Sequential swaps in a nanobody against a response regulator

The target is a response regulator from Azospirillum, possibly a single domain of the full protein, and the binder is a nanobody.

Target sequence: MSTVMVVEHDAVLRARMADALRKAGFDVEEVAGGQAALARLNEGVCPALILLGLNLQDPGMNGWEFRAALLQDPDLAHMPVCVVIDAGTEEETAERLCAAGVLRHPVKDAQLVRMAHRCAGHAAPDDDGA

Starting nanobody, the first reference: EVQLVESGGGLVQPGGSLRLSCAASGRISSFGYMGWYRQAPGKGRELVAGIILIGGITGYADSVKGRFTISRDNAKNTLYLQMNSLRPEDTAVYYCAFLDFDRDSGKLLVETYWGQGTLVTVSS

The predicted pose of the binder on its target:
């Protein structure tokens, strides 16, 4: 069972994304911010995908600061990261921060699940040969 | 040890400009994250602009996009914040921070260095 880590400060949005992924068959690690994400990684959680909210105004270690931590560490730099952005975030910047892709709010459940399948090596739900 | 010293704050009229500098003493690697934060009276500290040092990737709070520019001079070990079109709501103490990420005993840890802050007042 592949694990997706959802790093998102908004508790309602985080729970919704986690529910969609669990319904699709993923284990989900929900964390509210970058410090909690680092703590779980340090405890040995090894996600197949990190969904990372990039709101710079989130309290504590935000997604940008957390992404910097991943990028500098040789063991974590290649982890699949999909950044989740709002309409105000520049696409070019988001593409420079992601390793797996970019999702733009409002994120539909189907988009989320397709990204997770792609990163975990599962066939996407929309593939003919599923 | 890293020490950060901000300068460039002051009193300015709405619509004016200021350039903040953050001089770092000690070794700032090509890794980590640097940012400008601000704290208005009675409010929490918030990120204004940041730069991921690997790759030079910048990001801005929505309230300052198009008006503020973060930049770094690696040769001088200095972080800048160019602030244009200043508004009264930009009034705050501005802090420079460096987040240094390092492995210690198999764990990725963060050490955060802060400057003393520099006051920016935007008032008619």
């Amino acid at each position: 069972m592949s694990t997706v880590m959802v790093v998102e400060h908004d508790a309602v949005l985080r729970a919704r994304m986690a529910d969609a992924l669990r319904k699709a068959g993923f284990d989900v690690e929900e964390v509210a911010g970058g410090q909690a994400a680092l703590a779980r990684l340090n405890e040995g959680v090894c996600p197949a995908l990190i969904l990372l909210g990039l709101n710079l105004q989130d309290p504590g270690m935000n997604g940008w600061e957390f992404r910097a931590a991943l990028l500098q560490d040789p063991d974590l730099a290649h982890m699949p990261v999909c950044v989740v952005i709002d309409a105000g975030t520049e696409e070019e910047t988001a593409e420079r921060l992601c390793a797996a892709g970019v999702l733009r709010h409002p994120v539909k459940d189907a988009q989320l699940v397709r990204m997770a399948h792609r990163c975990a090596g599962h066939a996407a739900p929309d593939d003919d040969g599923a | 040890e890293v020490q950060l010293v901000e300068s460039g704050g002051g009193l300015v009229q709405p619509g004016g400009s200021l350039r903040l500098s953050c001089a770092a003493s000690g070794r700032i690697s090509s890794f980590g994250y640097m940012g400008w934060y601000r704290q208005a009276p009675g409010k929490g500290r918030e990120l204004v602009a940041g730069i991921i040092l690997i790759g030079g990737i910048t990001g801005y709070a929505d309230s300052v996009k198009g008006r503020f520019t973060i930049s770094r001079d690696n040769a001088k070990n200095t972080l800048y914040l160019q602030m244009n079109s200043l508004r009264p709501e930009d009034t705050a103490v501005y802090y420079c921070a460096f987040l240094d990420f390092d492995r210690d005993s198999g764990k990725l840890l963060v050490e955060t260095y802060w400057g003393q802050g520099t006051l920016v007042t935007v008032s008619s």

Both the structures and the effects on binding described here were computed from models, and none has been tested by experiment. Residues are numbered sequentially along each chain as shown.

1. The first candidate carried one swap, Gly59Lys, in CDR2. It was predicted to be a much weaker binder than the starting design, which remained the reference. Gly59 had only slight contact with the target's Leu56 and Trp64. With lysine there, the model no longer settled on a reliable placement, so no new contacts can be read. A long, charged side chain was probably hard to accommodate where there had been none.

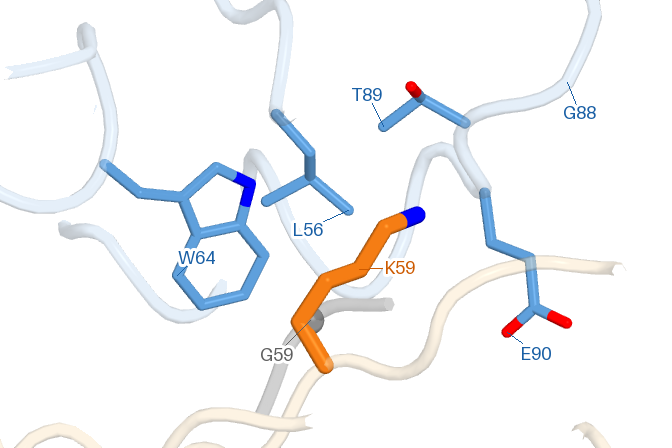
Close-up of Gly59Lys, with the old side chain in gray, the new one in orange and target residues including Leu56 and Trp64 in blue. Here and below, any dashes link polar atoms that lie close in one sampled model; only those that persist from model to model count as bonds in the text.

2. The next candidate combined Phe31Asn in CDR1 with Gly55Leu in CDR2. It was expected to be a stronger binder than the reference and replaced it. Phe31 had rested against the target's Gln72, and Asn31 kept that contact. Gly55 had offered only a backbone hydrogen bond to the target's Arg96; Leu55 retained it and added a side-chain contact with Leu71 on the target. The backbone hydrogen bond from the binder's Gly32 to Gln72 disappeared. The new nonpolar contact with Leu71 is a plausible source of the gain, but the two swaps were not separated.

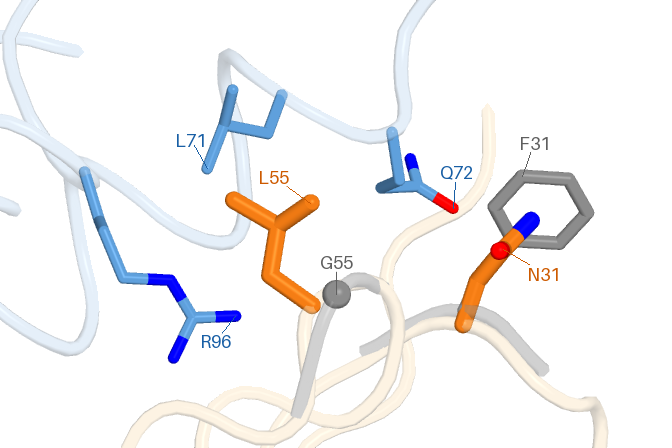
Close-up of Gly55Leu and Phe31Asn, with the target's Leu71, Gln72 and Arg96.

3. Val110Thr, a single swap in CDR3, followed. The modelled interaction became much weaker, and the reference was kept. Val110 had sat against Met61, in a loop of the target. The threonine variant gave no dependable arrangement at the interface, so its contacts are unknown. Threonine is close to valine in size but more polar, which suggests that the nonpolar character of the side chain mattered beside Met61.

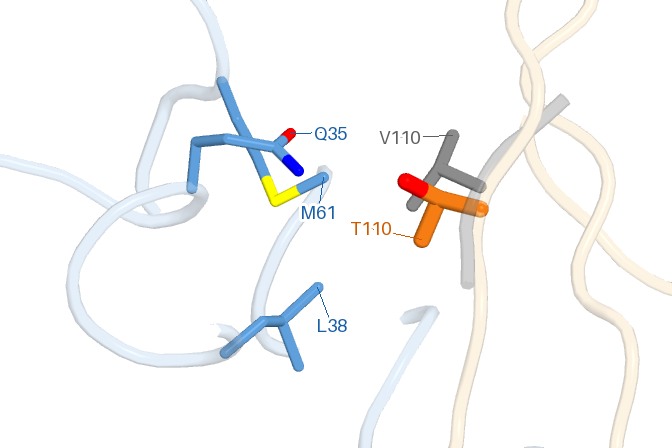
Close-up of Val110Thr, with the target's Gln35, Leu38 and Met61.

4. Three swaps were then made together: Tyr33Phe in CDR1, and Gly56Ser and Ile57His in CDR2. The result was predicted to bind far less strongly than the reference, which stayed in place. In the reference, Tyr33 touched Trp64, Glu65 and Ala68 on one target helix, Ile57 lay against Trp64, Arg96 and Leu97, and Gly56 was only marginally in contact with Arg96. The variant could not be placed with confidence. Histidine is more polar than isoleucine and may have suited the Trp64 and Leu97 surface poorly, but the share of each swap cannot be told.

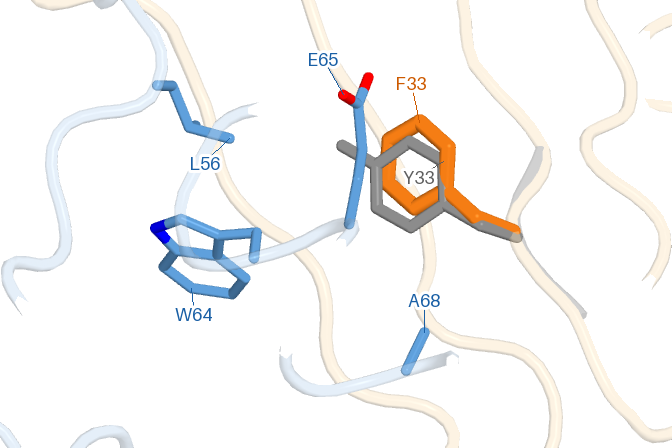
Close-up of Tyr33Phe, laid onto the pose of the reference, with the target's Leu56, Trp64, Glu65 and Ala68.

5. Ile54Gly in CDR2 was paired with Val110Thr in CDR3. This candidate, too, was expected to be a much weaker binder, and the reference did not change. Ile54 had been in light contact with the target's Leu71 and Gln72, and Val110 with Met61. No trustworthy pose emerged for the pair. Val110Thr alone had already been predicted to be very damaging, so this result says little about Ile54Gly.

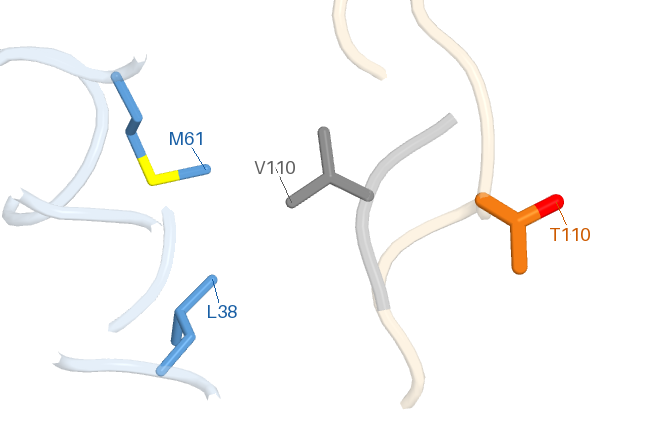
Close-up of Val110Thr, laid onto the pose of the reference, with the target's Leu38 and Met61.

6. Two CDR3 swaps, Phe101Leu and Lys107Thr, made up the following candidate. Its predicted binding was much weaker, and the reference was retained. Phe101 had covered Ala68, Ala69 and Gln72 on the target helix, while Lys107 lay along Asn42. Neither replacement could be located reliably. Both new side chains are smaller than those they replaced, so lost coverage is a reasonable inference, though not one that can be assigned to either position.

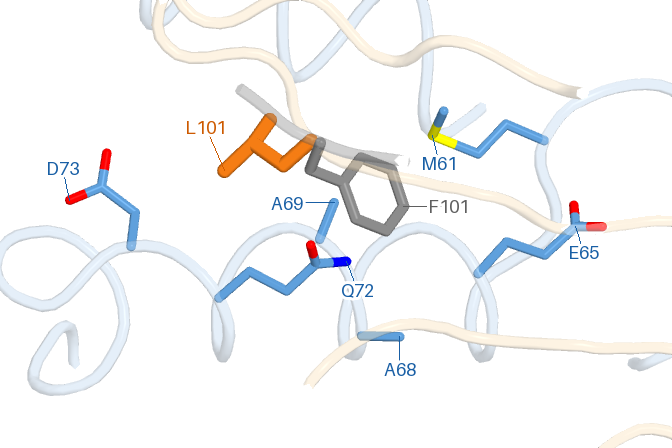
Close-up of Phe101Leu, with target residues including Ala68, Ala69 and Gln72.

7. Leu55Val and Ile57Leu in CDR2 were combined with Leu99Tyr in CDR3. The model rated this candidate a much weaker binder than the reference, which was carried forward. Val55 kept the backbone hydrogen bond to Arg96 but lost the contact with Leu71, as might be expected of a shorter side chain. Leu57 held on to Trp64, Arg96 and Leu97 and added Thr93, and Tyr99 still met Glu65 as Leu99 had. One lost contact hardly accounts for so large a drop.

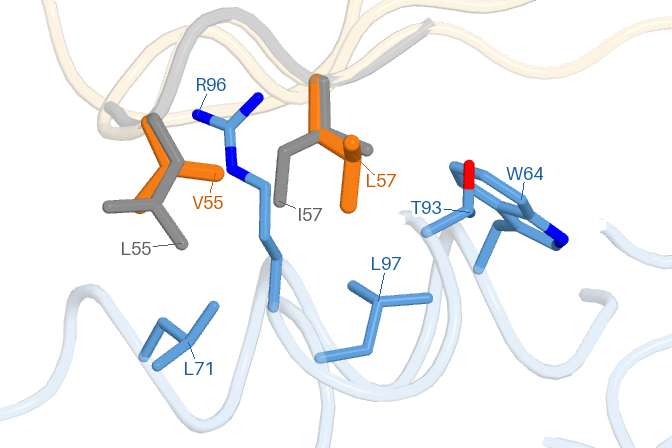
Close-up of Ile57Leu and Leu55Val, with target residues including Trp64, Leu71, Arg96 and Leu97.

8. A lone swap in CDR3, Gly106Gln, came next. It was predicted to weaken binding greatly, leaving the reference unchanged. Gly106 had come only just within reach of the target's Asn42. The glutamine variant had no reliable pose from which to read a replacement contact. The added bulk may have been poorly tolerated in this part of the loop, which is an inference from size alone.

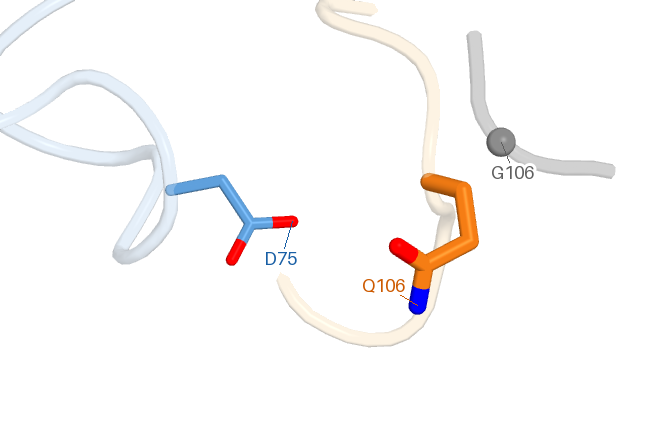
Close-up of Gly106Gln, with the target's Asp75.

9. Ile54Arg in CDR2 was joined by Leu99Trp and Lys107Gln in CDR3. Again the modelled interaction was much weaker than that of the reference, which was kept. Arg54 retained a faint contact with Leu71 but none with Gln72. Trp99 touched Met61 as well as Glu65, and Gln107 stayed against Asn42. Elsewhere, the binder's Tyr33 gained a hydrogen bond to Trp64, while its Leu108 lost contact with Leu38. Most of the interface survived on paper, so the contacts do not explain the size of the decline.

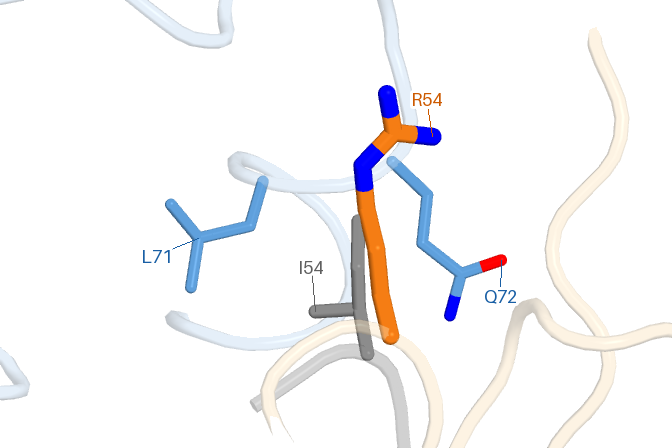
Close-up of Ile54Arg, with the target's Leu71 and Gln72.

10. Another triple candidate held Ile54Arg and Ile57Leu in CDR2 and Arg103Ala in CDR3. It was expected to bind much more weakly, and the reference stood. Arg103 had formed salt bridges with Asp73 and Asp75 in a target loop. Alanine has no charge with which to do so, and this may have contributed to the loss. Ile54 and Ile57 changed at the same time, however, and the variant had no dependable pose, so the effect cannot be divided among them.

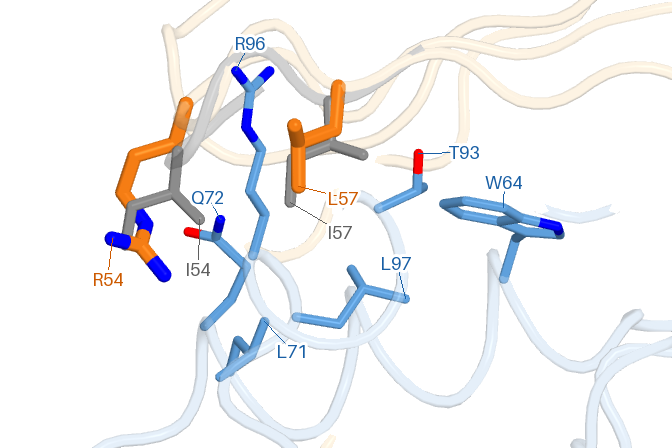
Close-up of Ile57Leu and Ile54Arg, with target residues including Trp64, Leu71, Gln72 and Arg96.

11. Tyr33Met, in CDR1, was made by itself. The candidate was predicted to be a stronger binder and became the new reference. Met33 touched the same three target residues as Tyr33: Trp64, Glu65 and Ala68. Around it, the binder's Glu46 gained contact with and a hydrogen bond to Gln57, and Leu47 reached Glu65. In exchange, contacts from Asn31 to Gln72 and from Ile57 to Leu97 were lost, as was the backbone hydrogen bond from Leu55 to Arg96. The tyrosine hydroxyl had no recorded hydrogen bond to the target in the reference, so giving it up for a nonpolar side chain probably cost little.

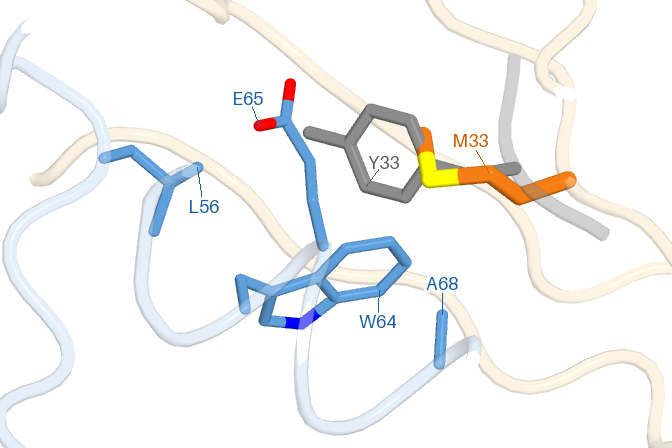
Close-up of Tyr33Met, with the target's Leu56, Trp64, Glu65 and Ala68.

12. Met33Leu in CDR1 was tried with Ile52Phe and Gly56Gln in CDR2. This combination was predicted to be a much weaker binder than the new reference, which was retained. Leu33 still met Trp64 and Glu65 but not Ala68, perhaps because leucine is shorter than methionine. Phe52 kept Trp64 and Ala68 and added Leu97, Gln56 had no lasting contact with the target, and the binder's Leu47 gained Trp64. With gains and losses this evenly matched, the contacts leave the large drop unexplained.

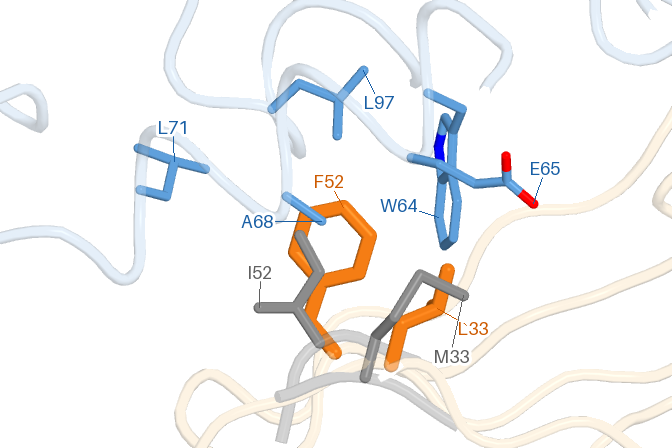
Close-up of Ile52Phe and Met33Leu, with target residues including Trp64, Glu65, Ala68 and Leu97.

13. The following candidate carried Met33Phe in CDR1, Thr58Ile in CDR2 and Asp102Arg in CDR3. It was expected to be a stronger binder and took over as the reference. Phe33 preserved contact with Trp64, Glu65 and Ala68. Thr58 had made a hydrogen bond to Arg96, whereas Ile58 only grazed Trp64 and Thr93. Residue 102 had no stable contact with the target before or after. The binder's Ile54 gained Leu71, Ile57 regained Leu97, and the Leu55 backbone hydrogen bond to Arg96 returned; Leu47 lost Glu65, and Asp62 lost a hydrogen bond to Thr89. The wider nonpolar contact in CDR2 may have helped, but no single swap can be credited.

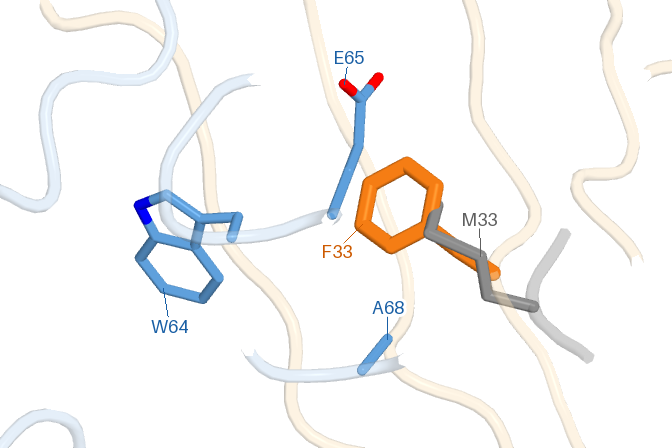
Close-up of Met33Phe, with the target's Trp64, Glu65 and Ala68.

14. Asn31Tyr in CDR1 and Ile54Asp in CDR2 were then introduced together. The modelled interaction grew weaker, and the reference was unchanged. Tyr31 remained against Gln72, but Asp54 lost that residue and kept only a trace of the contact with Leu71. A charged side chain is a poor partner for leucine, which may explain part of the loss. It was not offset by a new backbone hydrogen bond from Phe101 to Gln72, nor by the easing of a like-charge approach between the binder's Asp62 and the target's Asp86.

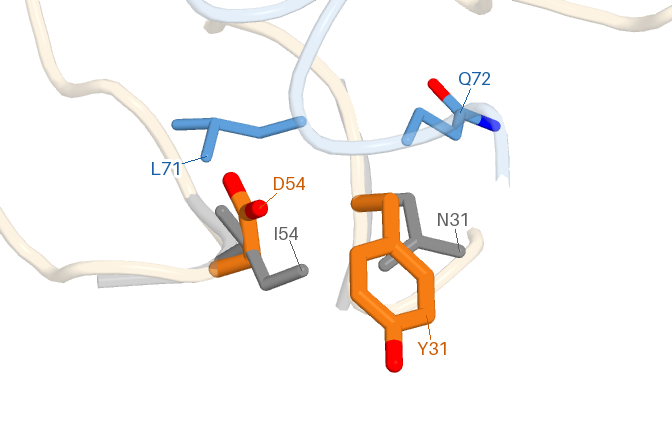
Close-up of Ile54Asp and Asn31Tyr, with the target's Leu71 and Gln72.

15. Ile54Leu in CDR2 was combined with Leu99Val and Arg103Lys in CDR3. A weaker binder than the reference was predicted, so the reference held. Leu54 kept Gln72 but lost Leu71, and Val99 still touched Glu65. Lys103 formed salt bridges with both Asp73 and Asp75, where Arg103 had reached only Asp73 in this reference. Asn31 gained a hydrogen bond to Gln72, while Ile52 lost Trp64. Since the positive charge at 103 was preserved, the nonpolar contacts lost in CDR2 are the likelier cause, though this remains uncertain.

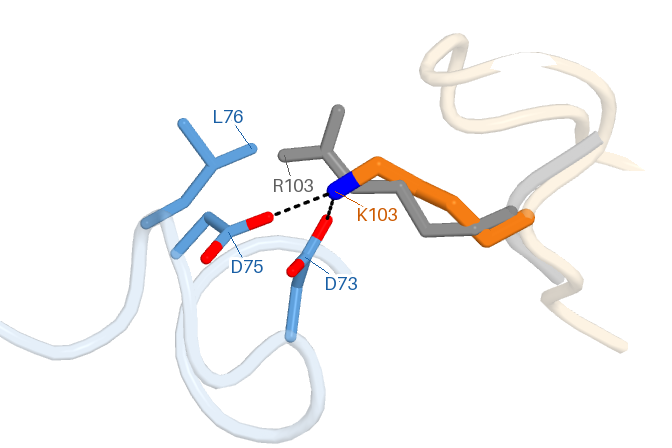
Close-up of Arg103Lys, with the target's Asp73, Asp75 and Leu76.

16. Val110Arg, in CDR3, was a single swap. It was expected to be a weaker binder, and the reference was kept. Arg110 stayed in contact with Met61 and even formed a salt bridge with Glu65. The binder's Gly32 (through its backbone) and Asp100 gained hydrogen bonds to Gln72, and Ile52 touched Arg67; only Ile54's contact with Gln72 was lost. The added contacts did not bring a predicted gain. One possibility is that a large, charged side chain is costly to bury beside Met61.

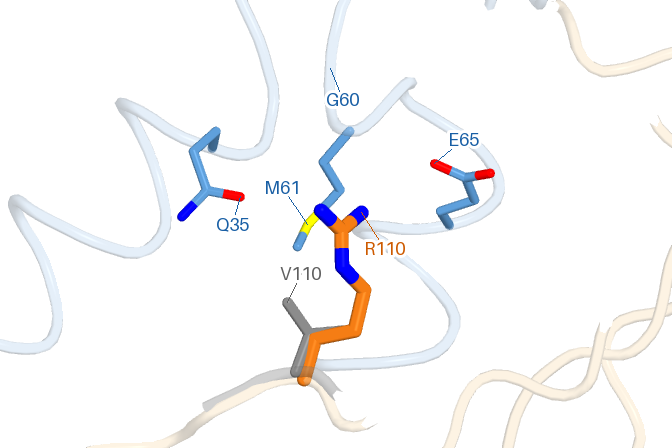
Close-up of Val110Arg, with target residues including Met61 and Glu65.

17. Three swaps came together in this candidate: Asn31Lys in CDR1, Ile54Gly in CDR2 and Ser105Arg in CDR3. Its predicted binding was weaker than that of the reference, which was not replaced. Lys31 still lay against Gln72, and residue 105 had no steady contact with the target in either version. Gly54, lacking a side chain, left the target's Leu71 and Gln72 without their former partner, a likely contributor to the loss. A backbone hydrogen bond from Gly32 to Gln72 appeared, while the one from Leu55 to Arg96 was lost.

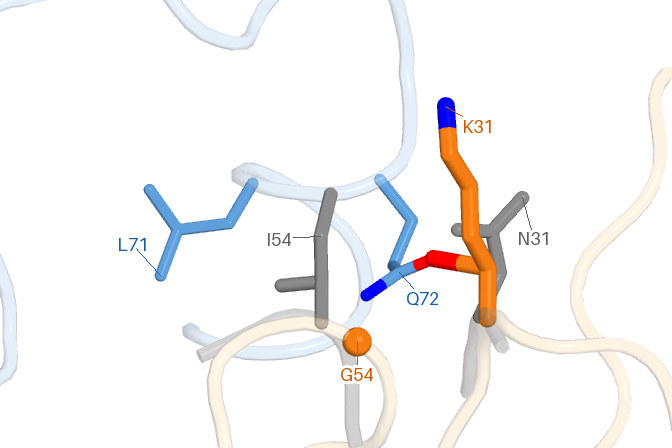
Close-up of Asn31Lys and Ile54Gly, with the target's Leu71 and Gln72.

18. Ile52Tyr and Ile57Tyr, both in CDR2, formed the next candidate. It was predicted to be a much weaker binder, and the reference remained in place. Tyr52 kept Trp64 and Ala68 and added Leu71 and Leu97, but Tyr57 exchanged Arg96 and Leu97 for Cys98. The whole binder shifted on the target: Phe33 lost Trp64 and Glu65, and Ile54 lost Leu71, while Tyr37 touched Glu65 and Leu47 touched Trp64. Two larger side chains side by side in CDR2 may have forced this shift, although the effect of either alone is unknown.

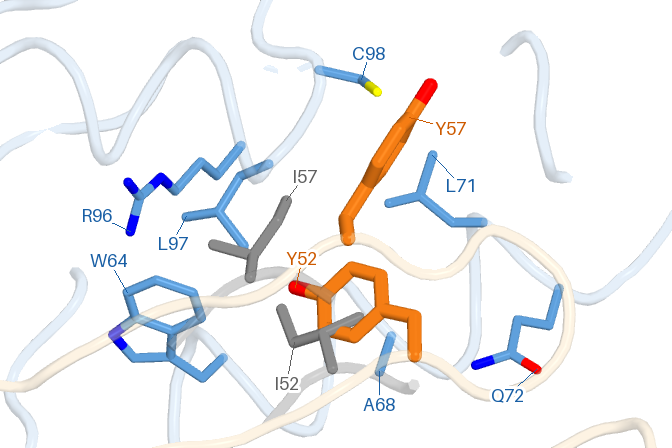
Close-up of Ile52Tyr and Ile57Tyr, with target residues including Trp64, Ala68, Leu97 and Cys98.

The best design overall was therefore the candidate that introduced Met33Phe, Thr58Ile and Asp102Arg. Relative to the start it carries Phe31Asn, Tyr33Phe, Gly55Leu, Thr58Ile and Asp102Arg, and it is predicted to be a much stronger binder.

Final nanobody sequence: EVQLVESGGGLVQPGGSLRLSCAASGRISSNGFMGWYRQAPGKGRELVAGIILILGIIGYADSVKGRFTISRDNAKNTLYLQMNSLRPEDTAVYYCAFLDFRRDSGKLLVETYWGQGTLVTVSS

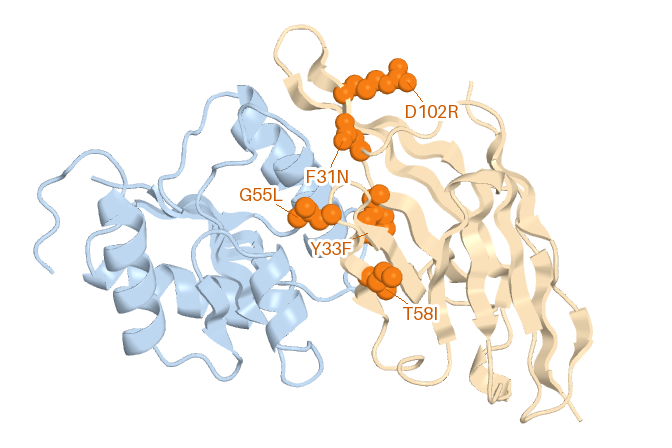
The whole final complex, with the target in pale blue, the binder in pale orange and the side chains that differ from the start shown as orange spheres.

For this target, the predictions favor a binder with a mostly nonpolar centre and a few well-placed polar contacts at its edges. Position 33 faces Trp64, Glu65 and Ala68 and calls for a sizeable nonpolar side chain: methionine improved on tyrosine by itself, and phenylalanine served in the best design, though it also appeared in a failed combination. In CDR2, Ile52, Ile54, Leu55 and Ile57 together cover Trp64, Ala68, Leu71 and Leu97. Every replacement tried at 54, whether glycine, arginine, aspartate or leucine, accompanied a loss, but always alongside other swaps. The larger aromatics at 52 and the changes at 57 likewise came only in weaker combinations.

In CDR3, valine at 110 is the best-supported choice, since threonine and arginine each weakened the predicted interaction on their own. Phe101 covers Ala68, Ala69 and Gln72 and is best kept, with less certainty because its only replacement was paired. A basic residue at 103 suits Asp73 and Asp75; lysine maintained those salt bridges, but in a combination that fell short. Position 31 meets Gln72 with asparagine in the best design.

What to avoid is clearest at Gly59 and Gly106, where a single larger side chain was predicted to be very harmful. Polar or charged groups facing Leu71 or Met61 also look unfavorable, and an added contact, even a salt bridge, should not be taken as a sign of stronger binding.